# Mutating a nanobody against a bacterial carrier domain

The target is a bacterial carrier domain-containing protein, or possibly one domain of it: MTTNDWTRAQLVECVLESVRQLLAVGADFNPQSDLVAAGLDSLAVTQLMLAIEERTGIWVDESRLTPDNLRSAETLAACVYEQLADG

The starting binder is a nanobody (VHH): EVQLAESGGGLVEPGGSLRLSCAASGRGLLLVIMGWGRQAPGKQRELVATIDILETIEYVDSVKGRFTISRDNAKNTVYLQMNSLKPEDTAVYYCNAKTRGRGRGLYESWGQGTQVTVSS

Structure prediction before any mutation:
């Protein structure tokens, strides 16, 4: 058992914080909020992936970066979490 | 560095169809925008269709309604379905990618090209 394992909830918070900084969204932006509607574009996806790697050490495989997985902070965090579980 | 491999070019009669494919390979890549350009004899290369990682699509006016671009991010592959082909579509078609790698800025790459000839 380790004290530094990333949980799904921790990854959601990490992604959400990164999104708030990148898209300049307010405090009412939640994990289910639509990222494209909030201004996510292809450049912002790039910056978000770099921010996630900086905080977690995880580079998300591009094959997992689909529109469905990029819908919200929650779906993206689940994608990162599943990649950790797969190994 | 990304490697781009095109296929699907050939000779077709006016009104015919062709489907181009381009597979991208490399490690630690984010294929931000993929697309197709073409270069006809004596003309400058032009992008004709692009699709980004969020599947936002752009076409030049001359191909709208006839060409359809799609991508499969799981396979790192982009496709161009070309219908109702005209002699003026004759060109070398090049796969294009704007790519971001780990520790690298955004860079553009072009494939080696595949010939499309529309003639009777």
């Amino acid at each position: 058992m380790t004290t530094n394992d990333w949980t799904r909830a921790q990854l959601v918070e990490c992604v959400l914080e990164s999104v708030r900084q990148l898209l300049a969204v307010g405090a009412d932006f939640n994990p289910q909020s639509d990222l494209v509607a909030a201004g996510l574009d292809s450049l912002a996806v790039t910056q978000l992936m770099l921010a996630i790697e900086e905080r977690t050490g995880i580079w998300v495989d591009e094959s997992r970066l689909t529109p469905d997985n990029l819908r919200s902070a929650e779906t993206l965090a689940a994608c990162v979490y599943e990649q950790l579980a797969d190994g | 560095e990304v490697q781009l491999a095109e296929s699907g070019g050939g000779l077709v009669e006016p009104g015919g169809s062709l489907r181009l494919s381009c597979a991208a390979s490399g490690r630690g890549l984010l294929l931000v925008i993929m697309g197709w350009g073409r270069q006809a004899p004596g003309k400058q290369r032009e992008l004709v269709a692009t699709i980004d990682i969020l599947e936002t699509i752009e076409y030049v006016d001359s191909v709208k309604g006839r060409f359809t671009i799609s991508r499969d991010n799981a396979k790192n592959t982009v496709y161009l379905q070309m219908n109702s082909l005209k002699p003026e579509d004759t060109a070398v078609y090049y796969c294009n990618a704007k790519t971001r790698g780990r520790g690298r800025g955004l860079y553009e790459s072009w494939g080696q090209g595949t010939q499309v000839t529309v003639s009777s």

The target site spans helices and loops. It offers hydrophobic side chains, including Leu40, Val45, Met49, Leu50, Trp59, Leu65, Pro67 and Leu70, alongside polar Ser42 and Thr46 and acidic Asp41, Glu53 and Glu62.

All structures and outcomes here come from computation, not measurement. Each variant is built from and compared with the parent sequence, meaning the best design so far. Mutations are always in the binder, and numbering is sequential along each chain rather than by an antibody scheme.

## 1. Positions 29 and 30

Q: The starting nanobody has no reliable pose, so its contacts are unknown. What happens with Leu29 to Gln and Leu30 to Gly in CDR1?

A: Predicted binding is weaker, and the pose stays uncertain. Losing two hydrophobic side chains or loosening the loop with glycine may be the cost.

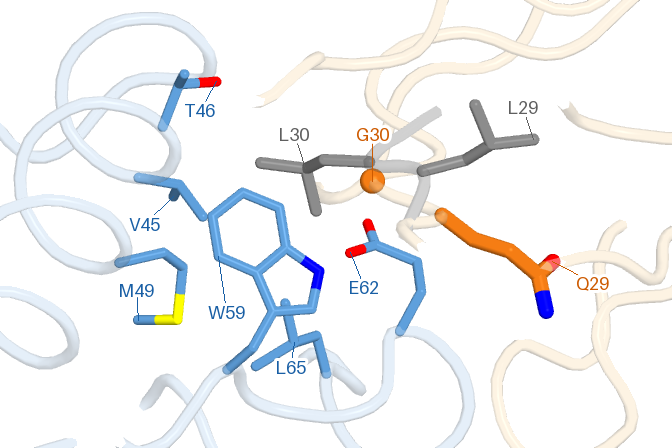
Leu29 to Gln and Leu30 to Gly, with old side chains gray, new ones orange, and target residues, including Met49, Trp59 and Glu62, blue. Each close-up shows one of several predicted models, with close polar atoms joined by dashes; the text goes by what most predictions agree on, which may be fewer bonds.

## 2. Position 54

Q: What does Leu54 to Val, which shortens a hydrophobic side chain in CDR2, do?

A: The variant underperforms in silico. Valine's shorter reach could matter, but there is no dependable pose to confirm this.

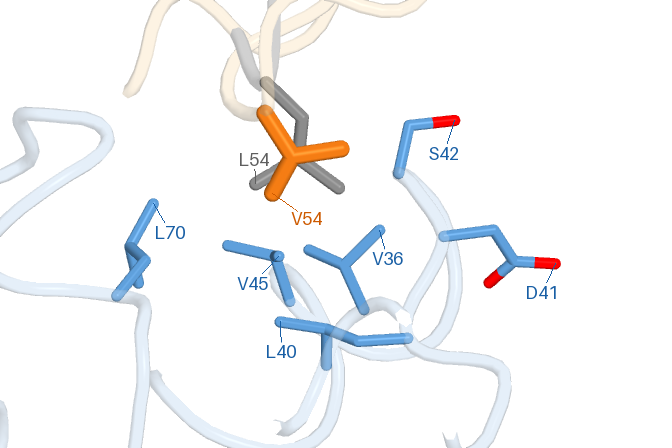
Leu54 to Val, with target Leu40, Val45 and Leu70.

## 3. Position 53

Q: How does the binder respond to Ile53 to His in CDR2?

A: This mutation is predicted to destabilize the complex. The contacts remain unknown, though a polar ring may be a poor substitute for a branched hydrocarbon here.

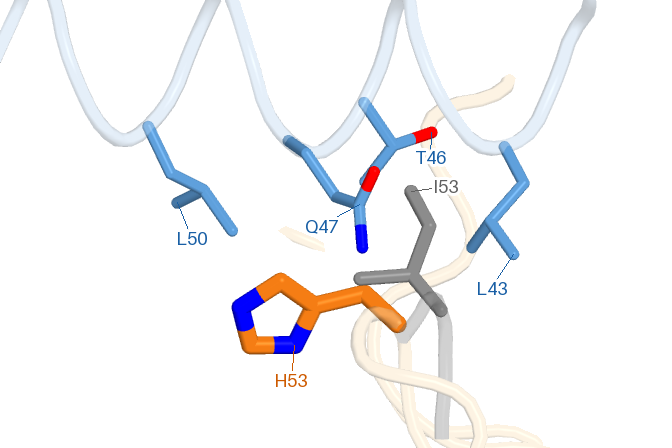
Ile53 to His, with the old binder laid onto the new pose, beside target Leu43, Thr46, Gln47 and Leu50.

## 4. Positions 53 and 102

Q: What follows from Ile53 to Met in CDR2 together with Arg102 to Gly in CDR3?

A: Predicted binding is reduced. The pair adds flexibility and removes a positive charge, but with no settled pose and two changes at once, the cause is open.

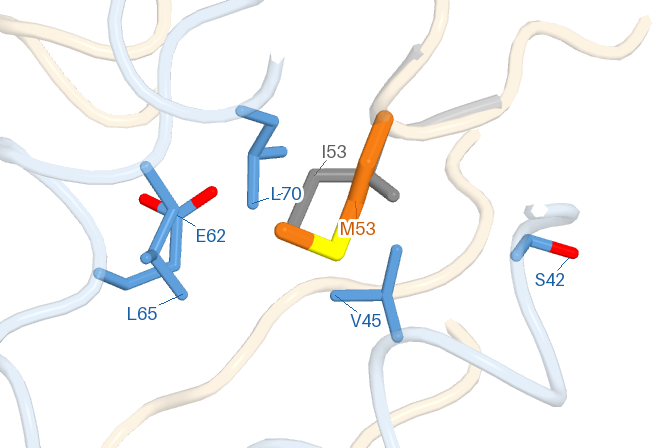
Ile53 to Met, with target Ser42, Val45 and Leu65.

## 5. Position 54

Q: Does Leu54 to Ile, a swap between isomers, make a difference?

A: The variant is expected to be a weaker binder, and it cannot be placed reliably. Since size and hydrophobicity hardly change, side-chain shape probably matters at this position.

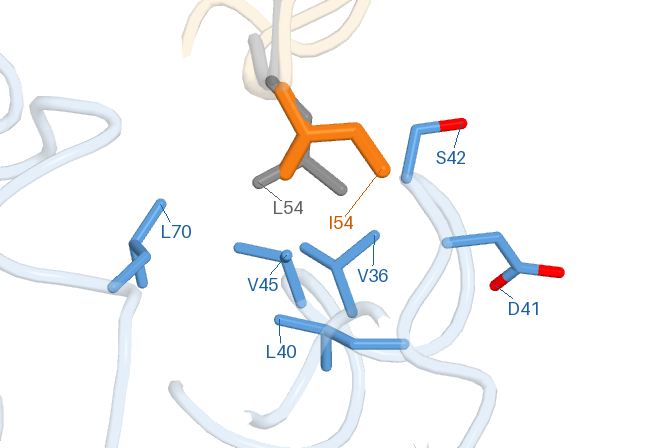
Leu54 to Ile, with target Leu40, Val45 and Leu70.

## 6. Positions 30 and 32

Q: What is the effect of Leu30 to Phe and Val32 to Ser in CDR1?

A: Predicted binding is weaker. Either the bulky ring or the small polar serine could be responsible, and no trustworthy contacts distinguish them.

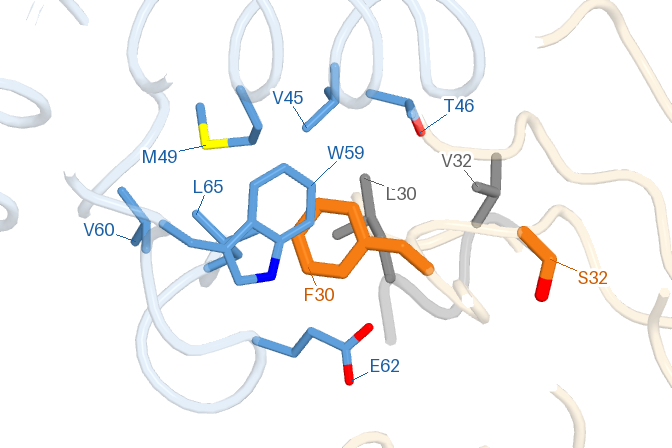
Leu30 to Phe and Val32 to Ser, with target Thr46, Met49 and Trp59.

## 7. Positions 29 and 52

Q: How does Leu29 to Met in CDR1 fare alongside Asp52 to Ser in CDR2?

A: The pair underperforms in silico. It exchanges a branched side chain for a flexible one and removes a negative charge, but the uncertain pose offers no explanation.

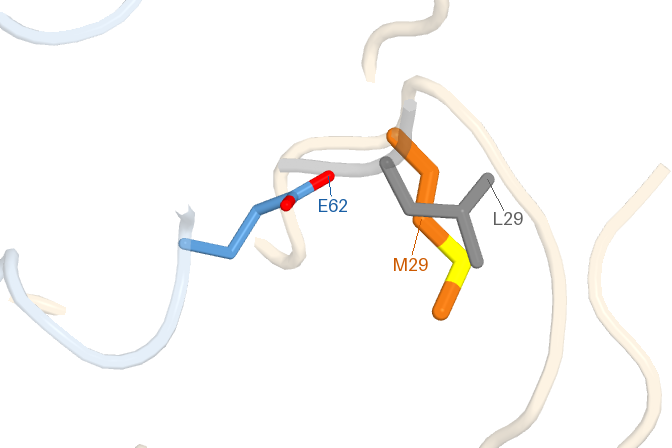
Leu29 to Met, with target Glu62.

## 8. Positions 55 and 102

Q: What if Glu55 to Trp in CDR2 is combined with Arg102 to Asn in CDR3?

A: Predicted binding is reduced, again with no clear placement. Giving up arginine might be costly against an acidic site, although the large tryptophan could equally be the cause.

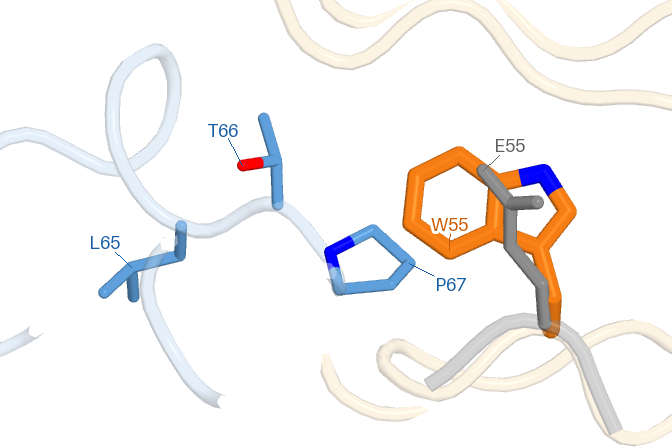
Glu55 to Trp, with target Leu65, Thr66 and Pro67.

## 9. Positions 31 and 53

Q: What comes of Leu31 to Met in CDR1 with Ile53 to Ser in CDR2?

A: Together they are predicted to destabilize the complex. No contacts can be assigned. A preference for isoleucine at 53 would fit variants 3 and 4 too, though only variant 3 isolates that position.

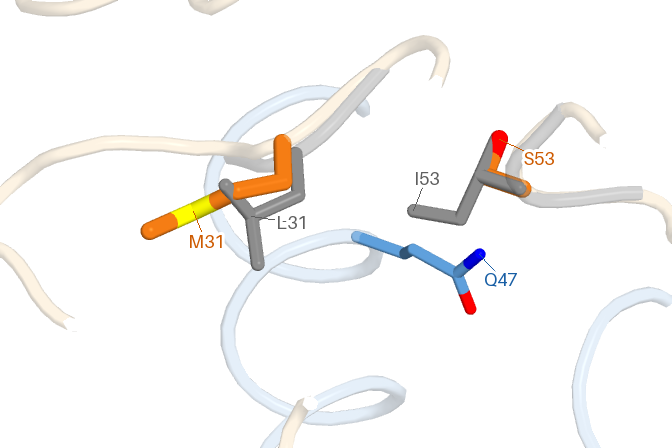
Leu31 to Met and Ile53 to Ser, with the old binder laid onto the new pose, beside target Gln47.

## 10. Positions 29 and 31

Q: How does the binder respond to Leu29 to Ile and Leu31 to Ser in CDR1?

A: Predicted binding is improved, and both mutations enter the parent sequence. A well-defined pose now emerges, in which Ile29 only grazes target Trp59 and Glu62, and Ser31 has no consistent partner. Such sparse contacts do not explain the gain. One or both mutations may instead help the loop adopt a suitable shape.

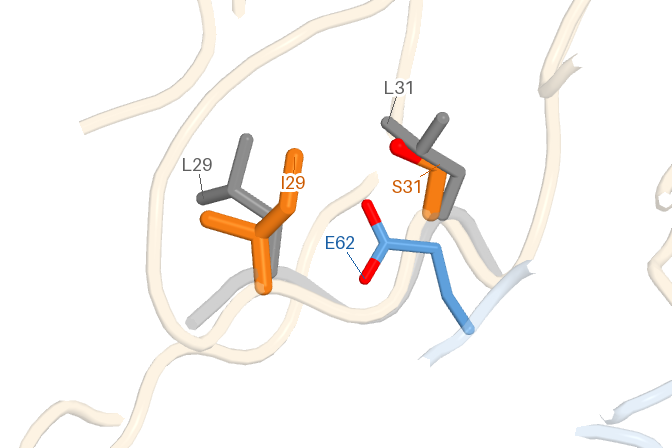
Leu29 to Ile and Leu31 to Ser, with target Glu62.

## 11. Positions 55 and 102

Q: Binder Glu55 rests against target Pro67, while binder Arg102 forms a salt bridge with target Glu53 and lies against Trp59. What do Glu55 to Lys and Arg102 to Asn do?

A: Predicted binding is much weaker, and the pose becomes uncertain. Short, neutral asparagine cannot preserve the salt bridge, a plausible cause, but the charge reversal at 55 may also contribute.

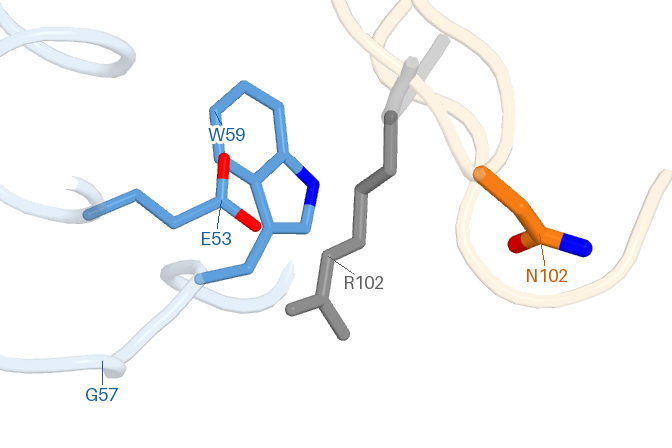
Arg102 to Asn, with target Glu53, Gly57 and Trp59.

## 12. Position 54

Q: Binder Leu54 nestles among target Leu40, Asp41, Val45 and Leu70. What happens with Leu54 to His?

A: The mutation is predicted to destabilize the complex severely, leaving no reliable pose. This mostly hydrophobic pocket probably suits leucine's shape and character better than a flat, polar ring.

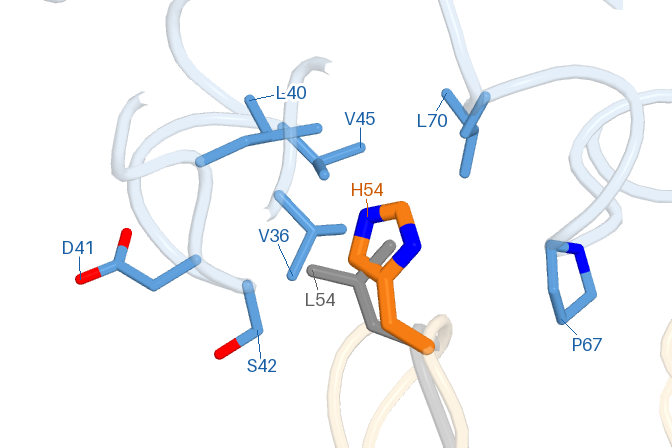
Leu54 to His, with the variant laid onto the earlier design's pose, beside target Leu40, Val45 and Leu70.

## 13. Positions 30 and 101

Q: Binder Leu30 touches target Thr46, Glu62 and Leu65, while Gly101 in CDR3 has no regular partner. What is the effect of Leu30 to Ile and Gly101 to Ile?

A: The variant outperforms the parent sequence in silico and replaces it. Ile30 keeps target Leu65 and trades the two polar neighbors for Met49 and Trp59, which seem a better match for a hydrocarbon. Ile101 makes no lasting contact but might stiffen CDR3, so neither mutation can take sole credit.

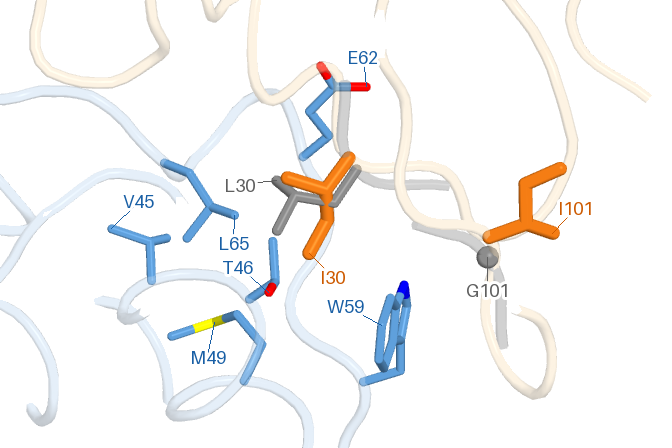
Leu30 to Ile and Gly101 to Ile, with target Met49, Trp59 and Leu65.

## 14. Positions 29 and 52

Q: Binder Ile29 brushes target Glu62, and binder Asp52 sits against target Ser42. What follows from Ile29 to Val and Asp52 to Ser?

A: Predicted binding is sharply reduced, and the nanobody loses its defined placement. Because Ile29 touches so little, the loss of aspartate is the likelier cause, though an effect on CDR1 shape remains possible.

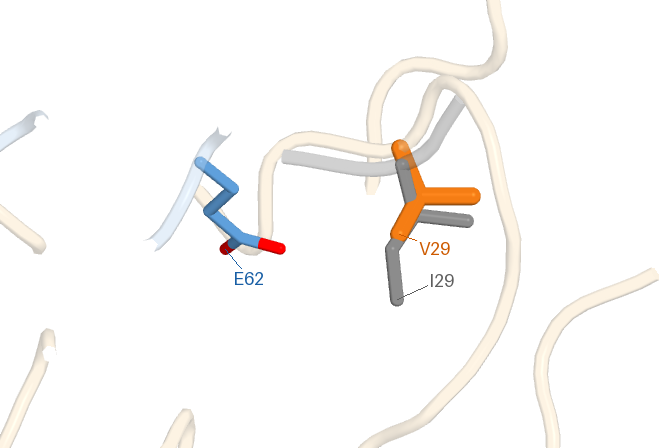
Ile29 to Val, with target Glu62.

## 15. Positions 54 and 102

Q: Binder Leu54 now meets target Val36 as well as Leu40, Asp41, Val45 and Leu70, and binder Arg102 still engages target Glu53 and Trp59. How do Leu54 to Met and Arg102 to Val fare?

A: The variant is expected to be a far weaker binder, with no dependable pose. Valine cannot form a salt bridge, and flexible methionine may fit the pocket less snugly. Their effects cannot be separated.

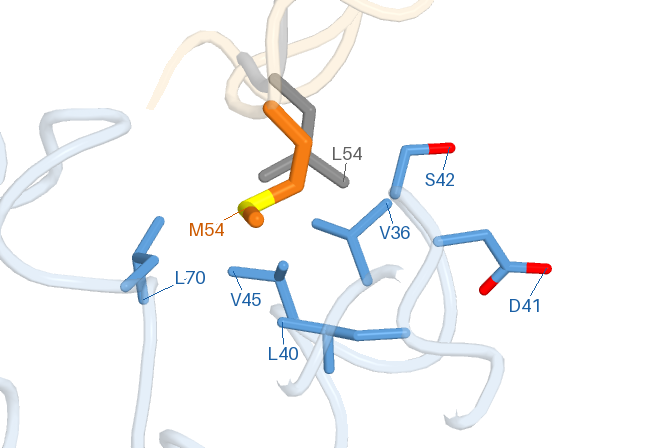
Leu54 to Met, with target Val36, Leu40, Val45 and Leu70.

## 16. Positions 52 and 54

Q: With binder Asp52 against target Ser42 and binder Leu54 in its pocket, what comes of Asp52 to Asn and Leu54 to Ser?

A: Predicted binding is weaker, and the nanobody sits differently. Asn52 touches and hydrogen-bonds to target Ser42, while Ser54 hydrogen-bonds to the backbone of target Leu65. These bonds apparently do not make up for the lost hydrophobic packing.

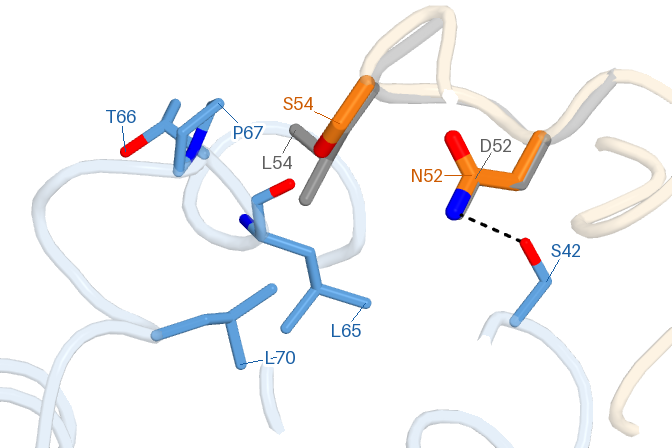
Asp52 to Asn and Leu54 to Ser, with the old binder laid onto the new pose, beside target Ser42, Leu65 and Leu70.

## 17. Position 52

Q: Binder Asp52 adjoins target Ser42. What does Asp52 to Tyr do?

A: It underperforms by a wide margin in silico, and the pose is no longer clear. The ring may be too large for this spot, or the carboxylate may matter, since the variants carrying serine or asparagine also fall short.

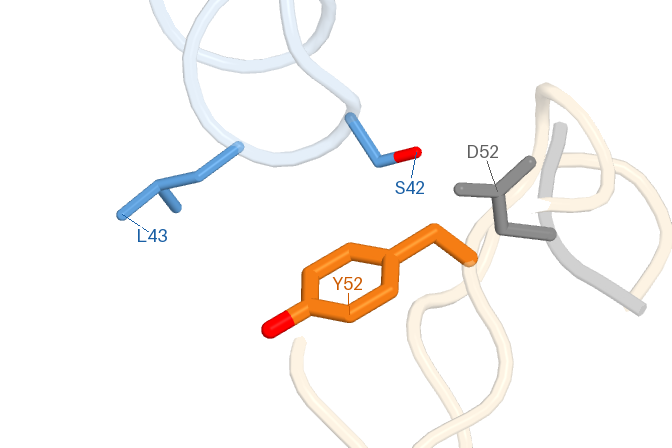
Asp52 to Tyr, with target Ser42 and Leu43.

## 18. Position 100

Q: Arg100 in CDR3 lies against target Thr46. What happens with Arg100 to Leu?

A: Predicted binding is much stronger, and the mutation is kept. Leu100 retains target Thr46 and adds Leu50 and Trp59. This hydrophobic patch probably suits leucine better than an arginine with no salt bridge to the target. Elsewhere, binder Ile30 gains contact with target Glu62, binder Arg102 gains a hydrogen bond to the backbone of target Gly57, and binder Ile53 loses touch with target Ser42.

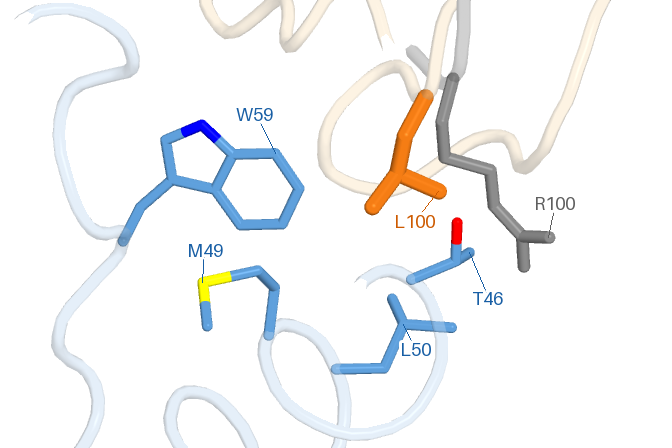
Arg100 to Leu, with target Thr46, Met49, Leu50 and Trp59.

## What this target wants from a binder

The best design overall is variant 18: EVQLAESGGGLVEPGGSLRLSCAASGRGIISVIMGWGRQAPGKQRELVATIDILETIEYVDSVKGRFTISRDNAKNTVYLQMNSLKPEDTAVYYCNAKTLIRGRGLYESWGQGTQVTVSS

It carries Leu29 to Ile, Leu30 to Ile, Leu31 to Ser, Arg100 to Leu and Gly101 to Ile. Its interface is modelled with confidence, and its predicted binding is far stronger than that of the starting nanobody.

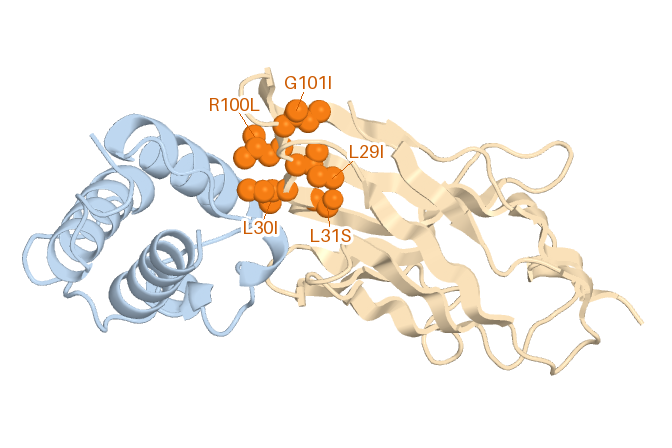
The whole final complex, with the target pale blue, the binder pale orange, and side chains that differ from the start as orange spheres.

The predictions favor aliphatic side chains from all three CDRs on the target's hydrophobic surface. Binder Leu100, the only gain traced to a single mutation, covers target Thr46, Leu50 and Trp59. Binder Ile30 meets target Met49, Trp59, Glu62 and Leu65, and binder Ile53 meets target Val45 and Leu65. Binder Leu54 fills the pocket of target Leu40, Asp41, Val45 and Leu70, and is preferred even over valine or isoleucine in the starting sequence.

Around this core, they favor polar partners for the target's acids and backbone. Binder Arg102 pairs with target Glu53, lies against Trp59 and hydrogen-bonds to the Gly57 backbone. Target Glu62 takes a salt bridge from binder framework Arg71, plus hydrogen bonds from framework Asn76 and the backbone of binder Ser31. Framework Asn73 hydrogen-bonds to the backbone of target Leu65. Compact binder Val32 and Asp52 sit against target Ser42, and binder Glu55 rests on target Pro67.

The predictions argue against reshaping Leu54 or making it polar, and against histidine at binder position 53 or tyrosine at 52. They also favor keeping binder Glu55 and Arg102 and avoiding glycine or phenylalanine at 30, although that advice rests only on paired mutations.